Engineer: The starting design is a nanobody against a PAS domain S-box protein.

The target sequence is: MLELAVVMNAQGVVEEWTPPAVEFFGFSAEEAVGKSLGDLIVPEALRPYHDMGFKRYVQTRQAHCVGFVVEIEALHKDGRLVPIEMKILPTEASEDLLFQAHIRRLTPES

The nanobody starts as: QVQLVESGGGLVQVGGSLRLSCVVSGSDFRYERVGWYRQAPGKRREMVADISSGGKANYAGSVKGRFTISRDNAKKTSYLQMNNVKPEDTGVYYCRLGVISPYWGQGTQVTVSS

This is the structural model for those sequences.
């Protein structure tokens, strides 16, 4: 249904938080930009695994050009868990090492 | 609607200085990366500098030490200070806002003459 994208740096810190992301997760751009994406939307118990997986991807992506995909139950600001697929892709247009996280709700739920 | 308007371009002599401005409307601006790109005739558009929402600047190797990017979030404006310009700096300079579905300005011409 809804698919959105956000931008983060090589440390997983959010650099762009789009209006669809505000609608989907409840966090405003002011609340999200400058924060770790894992700290915002990954349940606390899973953060070390998510952070380790992303760090490994960043360190090895030079040998692989493909995206990094995870499926998790993400946190909404109100505490709800929302099942998502997150596909992380590098952004080659910047001198900074940046990544786009493409997020969609996993279905079906109707 | 988001609009980007570049200004400050023109003719400048080798070794001279020029300051470009990009005024943004229709966007919050504070939470988006701003970039400056340039294109010479017959060449691909290339990145010159960008600056994160938090103020971290990055530069192409060809302009490091000569150009400075900055932003004024209150004025929704990015600046590109071009010092010690060279003939290879000639081109149309474009402002870019955002990484996801970026917005572009119309460009401002910079011509470096000897």
């Amino acid at each position: 249904m809804l698919e959105l994208a956000v931008v983060m740096n090589a440390q997983g810190v959010v650099e762009e938080w789009t209006p669809p992301a505000v609608e989907f997760f409840g966090f405003s751009a002011e609340e999200a930009v400058g924060k770790s994406l894992g700290d915002l939307i990954v349940p606390e118990a899973l953060r070390p695994y998510h952070d380790m997986g992303f760090k490994r991807y960043v360190q090895t992506r030079q040998a692989h050009c493909v995206g990094f995909v995870v499926e998790i139950e993400a946190l909404h600001k109100d505490g709800r868990l929302v099942p998502i697929e997150m596909k992380i892709l590098p952004t080659e247009a910047s001198e900074d090492l940046l990544f786009q996280a493409h997020i969609r709700r996993l279905t079906p739920e109707s | 609607q988001v609009q980007l308007v570049e200004s400050g371009g023109g003719l400048v002599q080798v070794g001279g200085s020029l300051r470009l401005s990009c005024v943004v409307s229709g966007s919050d601006f504070r939470y988006e990366r701003v970039g400056w790109y340039r294109q010479a005739p017959g060449k691909r558009r290339e990145m010159v500098a960008d600056i994160s929402s938090g103020g971290k600047a990055n530069y192409a190797g060809s302009v490091k030490g000569r150009f400075t990017i900055s932003r004024d979030n209150a004025k929704k404006t990015s600046y590109l200070q071009m010092n010690n310009v060279k003939p290879e700096d000639t081109g149309v300079y474009y402002c870019r806002l955002g990484v996801i579905s970026p917005y572009w300005g119309q460009g401002t011409q910079v011509t470096v003459s000897s």

How does it sit?

Analyst: Numbering is sequential along each chain, not an antibody scheme. All structures here are models, and every binding effect is a prediction drawn from them.

The binder's V99 and I100, in CDR3, lie against target strands. In CDR1, Y31 rests on a short target helix and R33 reaches the target's acidic E15 and D96. The binder's framework residues Y37 and M47 and CDR2 residues D50, K56 and N58 meet the target loop from A93 to D96.

Engineer: The first trial is K56->Y/G98->Y. The binder's K56 forms a salt bridge with target D96, and its G98 grazes target E16. What happens?

Analyst: Predicted binding is reduced, and the model finds no reliable pose. Losing the charge pair could be responsible, as could putting a ring where glycine has no side chain.

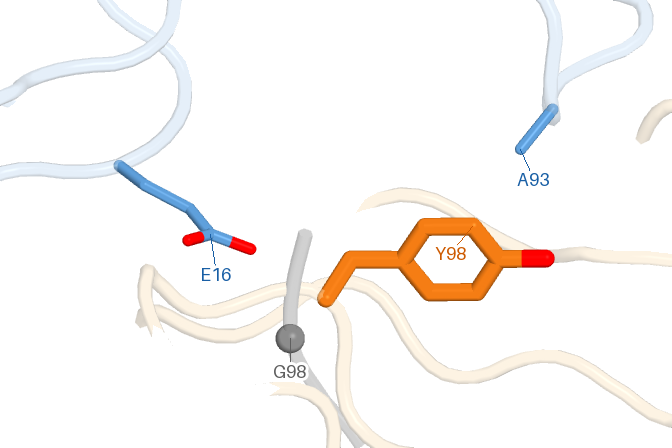
G98->Y overlaid on the parent's pose near target E16 and A93, with the old side chain gray, the new one orange and target residues blue. Throughout, dashed lines are the polar contacts of just the one model drawn; a bond that most other predictions lack is treated as absent in the text.

Engineer: What about Y31->I/R33->H? Y31 lies against target A29, E30 and V33, while R33 forms salt bridges with target E15 and D96 and touches L98.

Analyst: The calculation disfavors it and leaves the placement uncertain. Histidine is shorter than arginine and mostly neutral, so it probably cannot span those acids, though the isoleucine may contribute too.

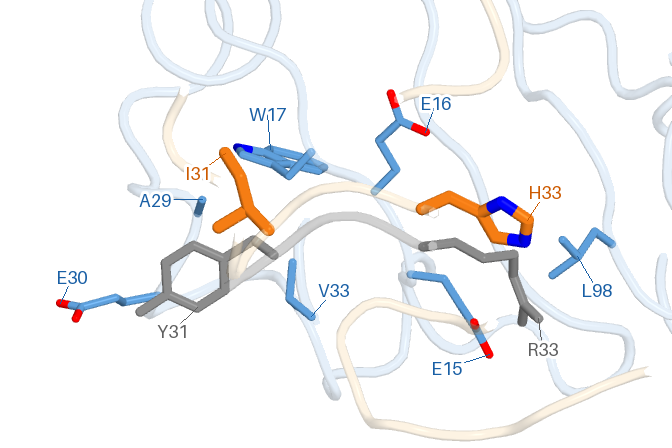
Y31->I/R33->H with target E15, A29, E30, V33 and L98.

Engineer: Next is V99->A/I100->R. V99 contacts target V7 and E16, with a backbone hydrogen bond to E16. I100 sits on target A5, V6, V7 and Q100.

Analyst: This variant is predicted to bind worse, with no dependable pose. One substitution shrinks a nonpolar side chain and the other brings charge to a largely nonpolar patch, so both plausibly loosen the packing.

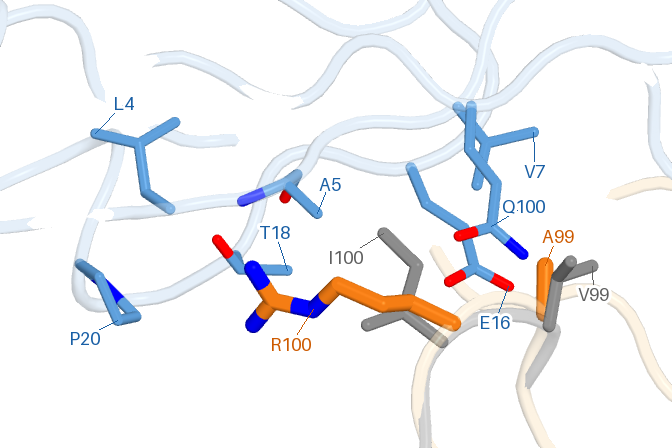
V99->A/I100->R overlaid on the parent's pose near target A5, V7, E16 and Q100.

Engineer: And S52->H/I100->T? S52 only brushes target E15, and I100 covers that strand patch.

Analyst: Predicted binding is reduced, and the complex is poorly defined. Threonine keeps isoleucine's branching but is smaller and polar, which may suit the patch less. The histidine's share is unknown.

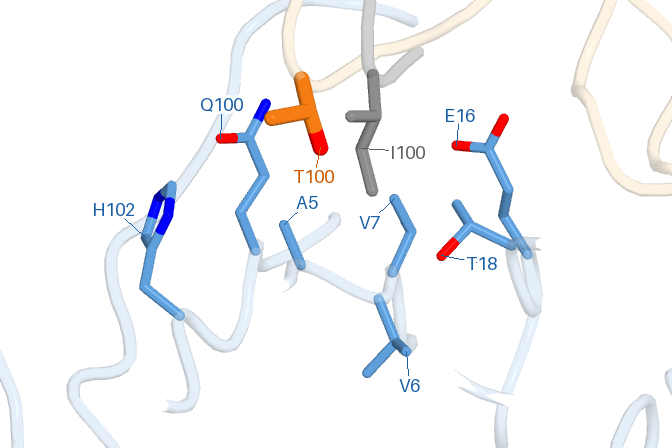
I100->T with target A5, V6, V7 and Q100.

Engineer: How does S52->R/G98->D fare? S52 and G98 lightly touch target E15 and E16, respectively.

Analyst: It is disfavored by the calculation, without a trustworthy pose. Aspartate could repel target E16, or either position may lack room for a larger residue.

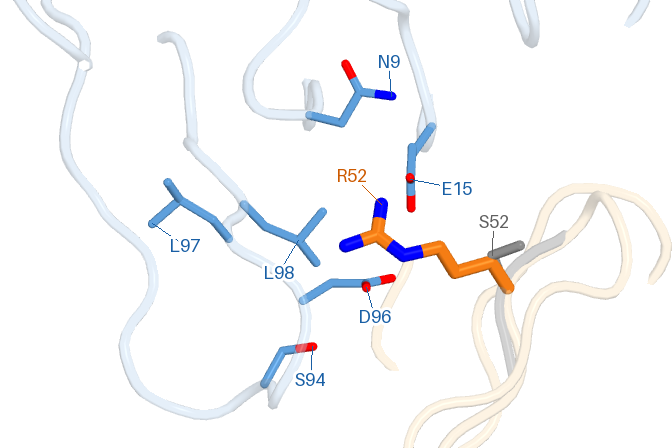
S52->R overlaid on the parent's pose near target E15, S94 and D96.

Engineer: Consider Y31->R/V99->P, replacing the ring on the target helix and the valine whose backbone bonds to target E16.

Analyst: It is predicted to bind worse, and its orientation is unresolved. Proline lacks a backbone NH and restricts the loop, which could disturb that pairing, while arginine gives up the ring. The parent sequence is still the starting design.

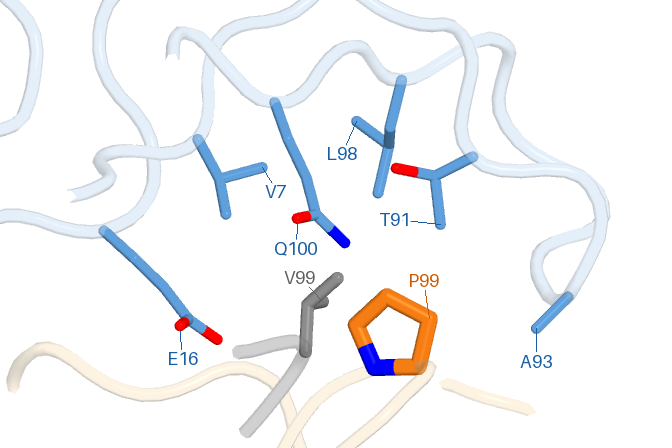
V99->P overlaid on the parent's pose near target V7, E16 and L98.

Engineer: What about Y31->F/D50->E? Y31 touches target A29, E30 and V33. D50 hydrogen-bonds to target S94 and sits near the like-charged target D96.

Analyst: Predicted binding is greatly improved, and this becomes the parent sequence. F31 keeps the same neighbors without the hydroxyl. E50 retains the bond to target S94, packs against it and reaches the backbone of target E95, though it remains near D96. The binder's R33 also gains a hydrogen bond to target S94, and its R96 gains one to the target's A93 backbone. Glutamate's extra reach may help seat this loop, but the two substitutions share the result.

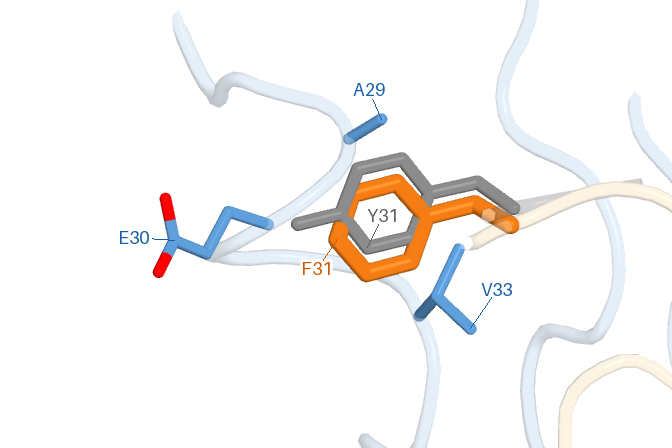
Y31->F with target A29, E30 and V33.

Engineer: From there comes S53->Y/I100->Y. S53 skims target E15 and V33. I100 now also touches target T18 and has a backbone bond to target E16.

Analyst: The calculation strongly disfavors it and gives no convincing pose. A broad ring may fit the strand patch less well than isoleucine, but this trial cannot separate the two tyrosines.

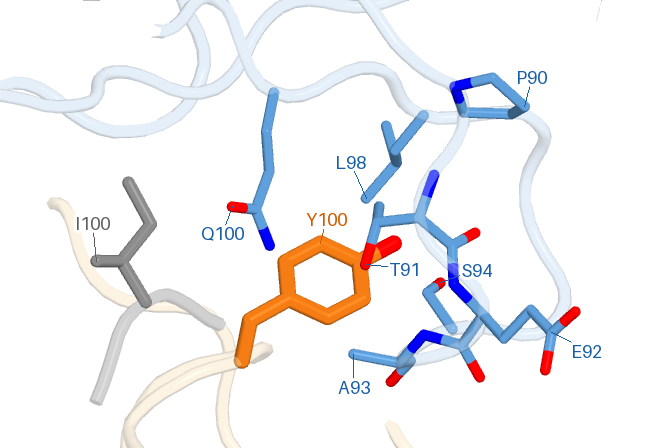
I100->Y overlaid on the parent's pose near target T91, A93, L98 and Q100.

Engineer: And S53->Y/G98->A? Both old residues make only glancing contact, S53 with target E15 and V33, and G98 with target E16.

Analyst: Predicted binding is sharply reduced, with no settled placement. Such light contacts do not explain it. Every variant replacing G98 has fared worse, so CDR3 may need glycine's small size or flexibility, although Y53 is not ruled out here.

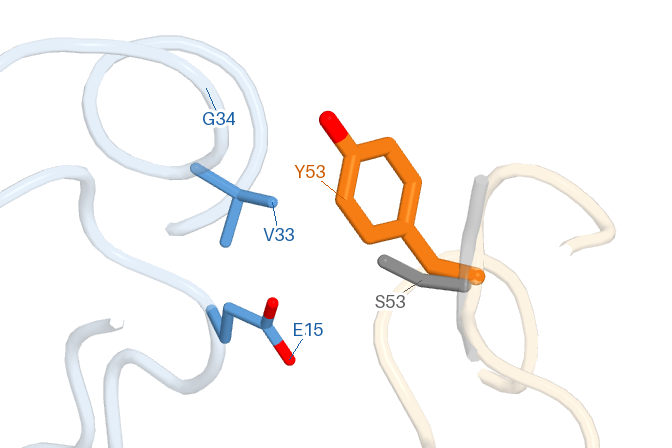
S53->Y overlaid on the parent's pose near target E15, V33 and G34.

Engineer: Next is F31->H/E32->K. F31 rests on target A29, E30 and V33, and E32 just reaches target E16.

Analyst: The calculation favors it, and both substitutions enter the parent sequence. H31 and K32 keep essentially the same contacts, so those offer little explanation. Swapping an acid for a base near target E16 may ease repulsion, and a polar ring may suit target E30.

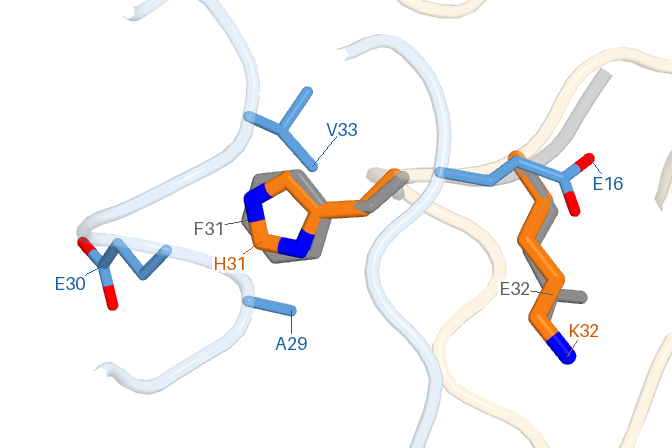
F31->H/E32->K with target E16, A29, E30 and V33.

Engineer: What does H31->F/E50->D do? H31 sits on the target helix, and E50 hydrogen-bonds to target S94 and the E95 backbone.

Analyst: It is predicted to bind worse. F31 keeps the helix contacts, but D50 has no consistent partner, and the binder's R96 loses its bond to target A93. That fits aspartate being too short, without excluding a cost from phenylalanine.

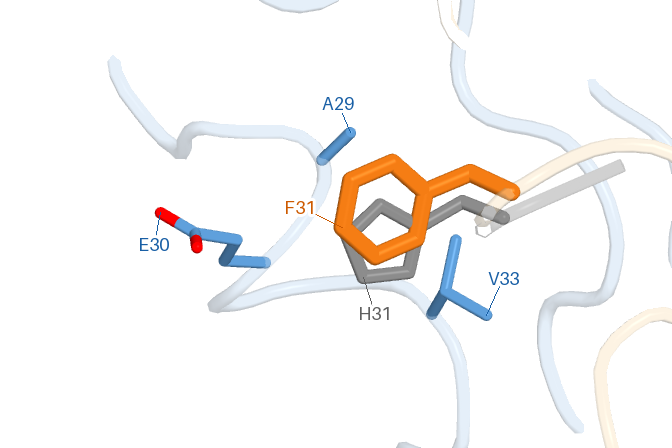
H31->F with target A29, E30 and V33.

Engineer: And E50->D/V99->A? E50 holds target S94 and E95, while V99 lies against target V7 and E16.

Analyst: Here predicted binding is greatly reduced. D50 bonds to target S94 but misses E95. A99 keeps its backbone bond and its contact with target V7, but stops packing against E16. The binder's R96 again loses its bond to target A93, and I100 loses target T18. Shortening both side chains seems to loosen the loop and strand contacts together.

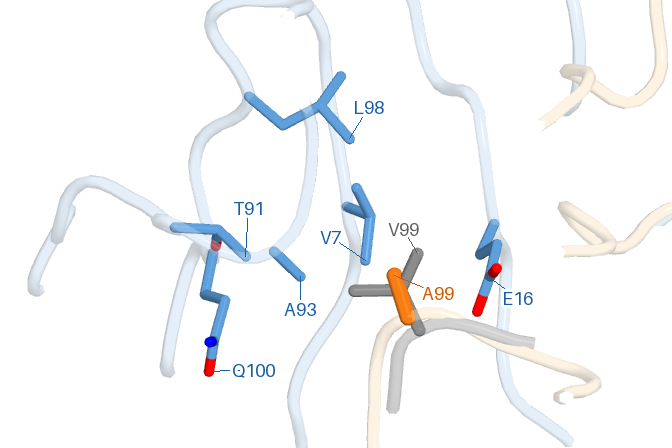
V99->A with target V7, E16, L98 and Q100.

Engineer: Now S53->Y/A57->T. S53 grazes target V33, and A57 has no lasting target contact. What is the prediction?

Analyst: Predicted binding is improved, giving a new parent sequence. Y53 spreads across target E15, V33 and G34, and the binder's K56 gains packing against target D96. T57 makes no stable contact. The ring's added surface is a plausible reason, though threonine could act indirectly. The earlier losses with Y53 may therefore reflect I100->Y and G98->A, but the parent sequence differed then.

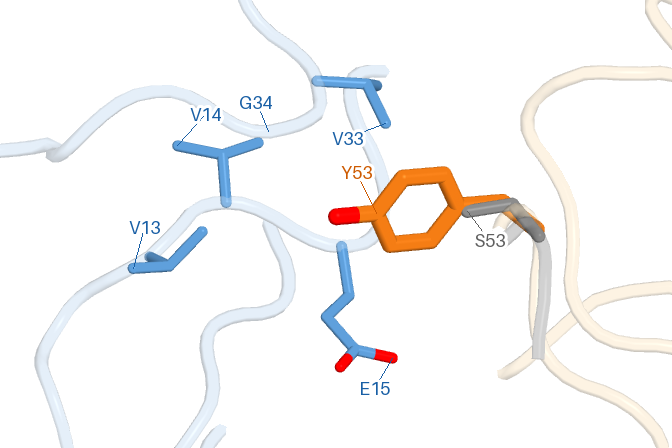
S53->Y with target E15, V33 and G34.

Engineer: How about R30->S/R33->F? R30 brushes target E30. R33 pairs with target E15 and D96, hydrogen-bonds to S94 and touches L98.

Analyst: It is predicted to bind much worse, and no credible pose emerges. Phenylalanine can supply neither salt bridges nor side-chain hydrogen bonds. Both substitutions also remove positive charge facing an acidic surface, which probably hurts.

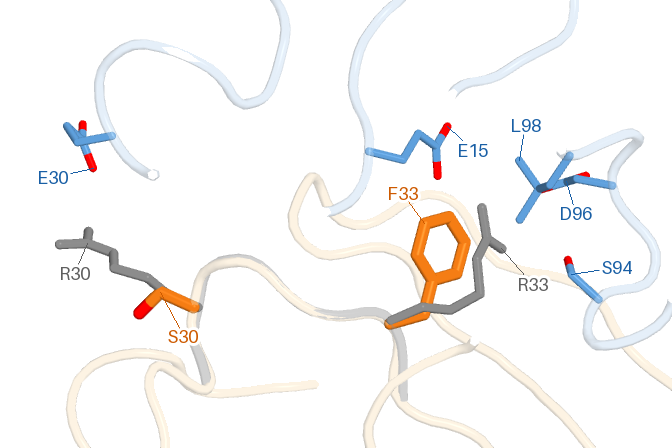
R30->S/R33->F overlaid on the parent's pose near target E15, E30, S94 and D96.

Engineer: And R33->K/R96->L? R33 has that same network, while the binder's R96 packs against target A93 and bonds to its backbone.

Analyst: This is strongly disfavored by the calculation, with the pose uncertain. Lysine keeps the charge but lacks arginine's broad, flat group for bonding several partners, and leucine's side chain cannot hydrogen-bond. Either could matter.

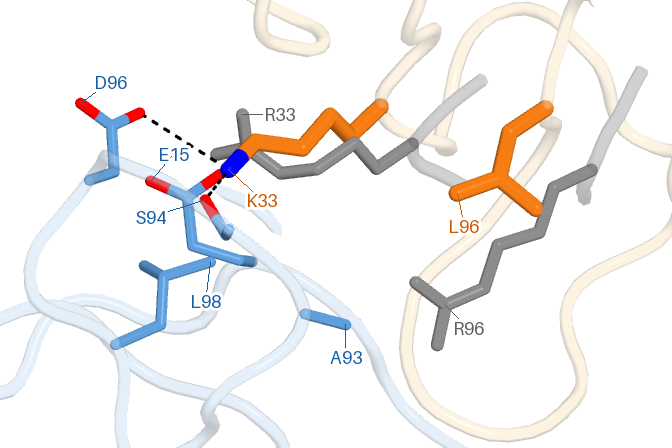
R33->K/R96->L with target E15, A93, S94 and D96.

Engineer: What about H31->W/R96->V? In this parent sequence H31 hydrogen-bonds to target E30 as well as resting on the helix, and R96 holds target A93.

Analyst: Predicted binding is reduced. W31 keeps the packing but lacks the bond to target E30. V96 has no persistent contact, and the binder's R33 lets go of target S94. Those lost polar contacts are the likely cost.

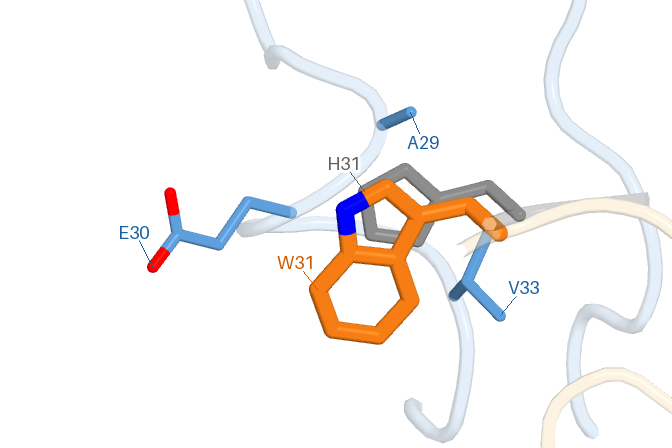
H31->W with target A29, E30 and V33.

Engineer: Which design comes out best overall?

Analyst: The one carrying Y31->H/E32->K/D50->E/S53->Y/A57->T. It is predicted to bind far better than the start, with moderate confidence in the modeled interface.

Its sequence is: QVQLVESGGGLVQVGGSLRLSCVVSGSDFRHKRVGWYRQAPGKRREMVAEISYGGKTNYAGSVKGRFTISRDNAKKTSYLQMNNVKPEDTGVYYCRLGVISPYWGQGTQVTVSS

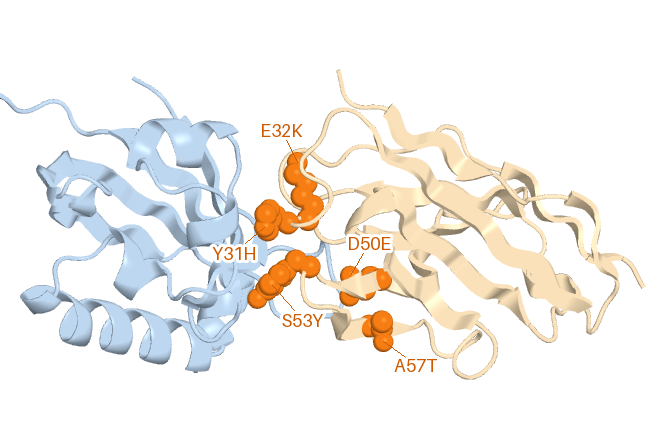
The whole final complex, with the target pale blue, the binder pale orange and side chains that differ from the start as orange spheres.

Engineer: So what does this target want from a binder?

Analyst: Substitutions came in pairs, so single-position preferences are inferences. The predictions favor arginine at binder position 33, spanning target E15 and D96, with the binder's K56 and N58 also engaging D96. For the target's A93 to E95 stretch, they favor long hydrogen-bonding side chains, the binder's E50 and R96. On the target strands, they favor branched nonpolar residues, the binder's V99 and I100, with backbone bonds to target E16 and glycine just before them.

Around target V33 they favor rings: histidine at binder position 31, which can also bond to target E30, and tyrosine at 53. The binder's K32 and T57 accompany predicted gains without clear contacts of their own. The predictions argue against replacing the binder's R33 or R96, shortening E50 or V99, enlarging S52 or G98, and putting a charged, polar or aromatic side chain in place of I100.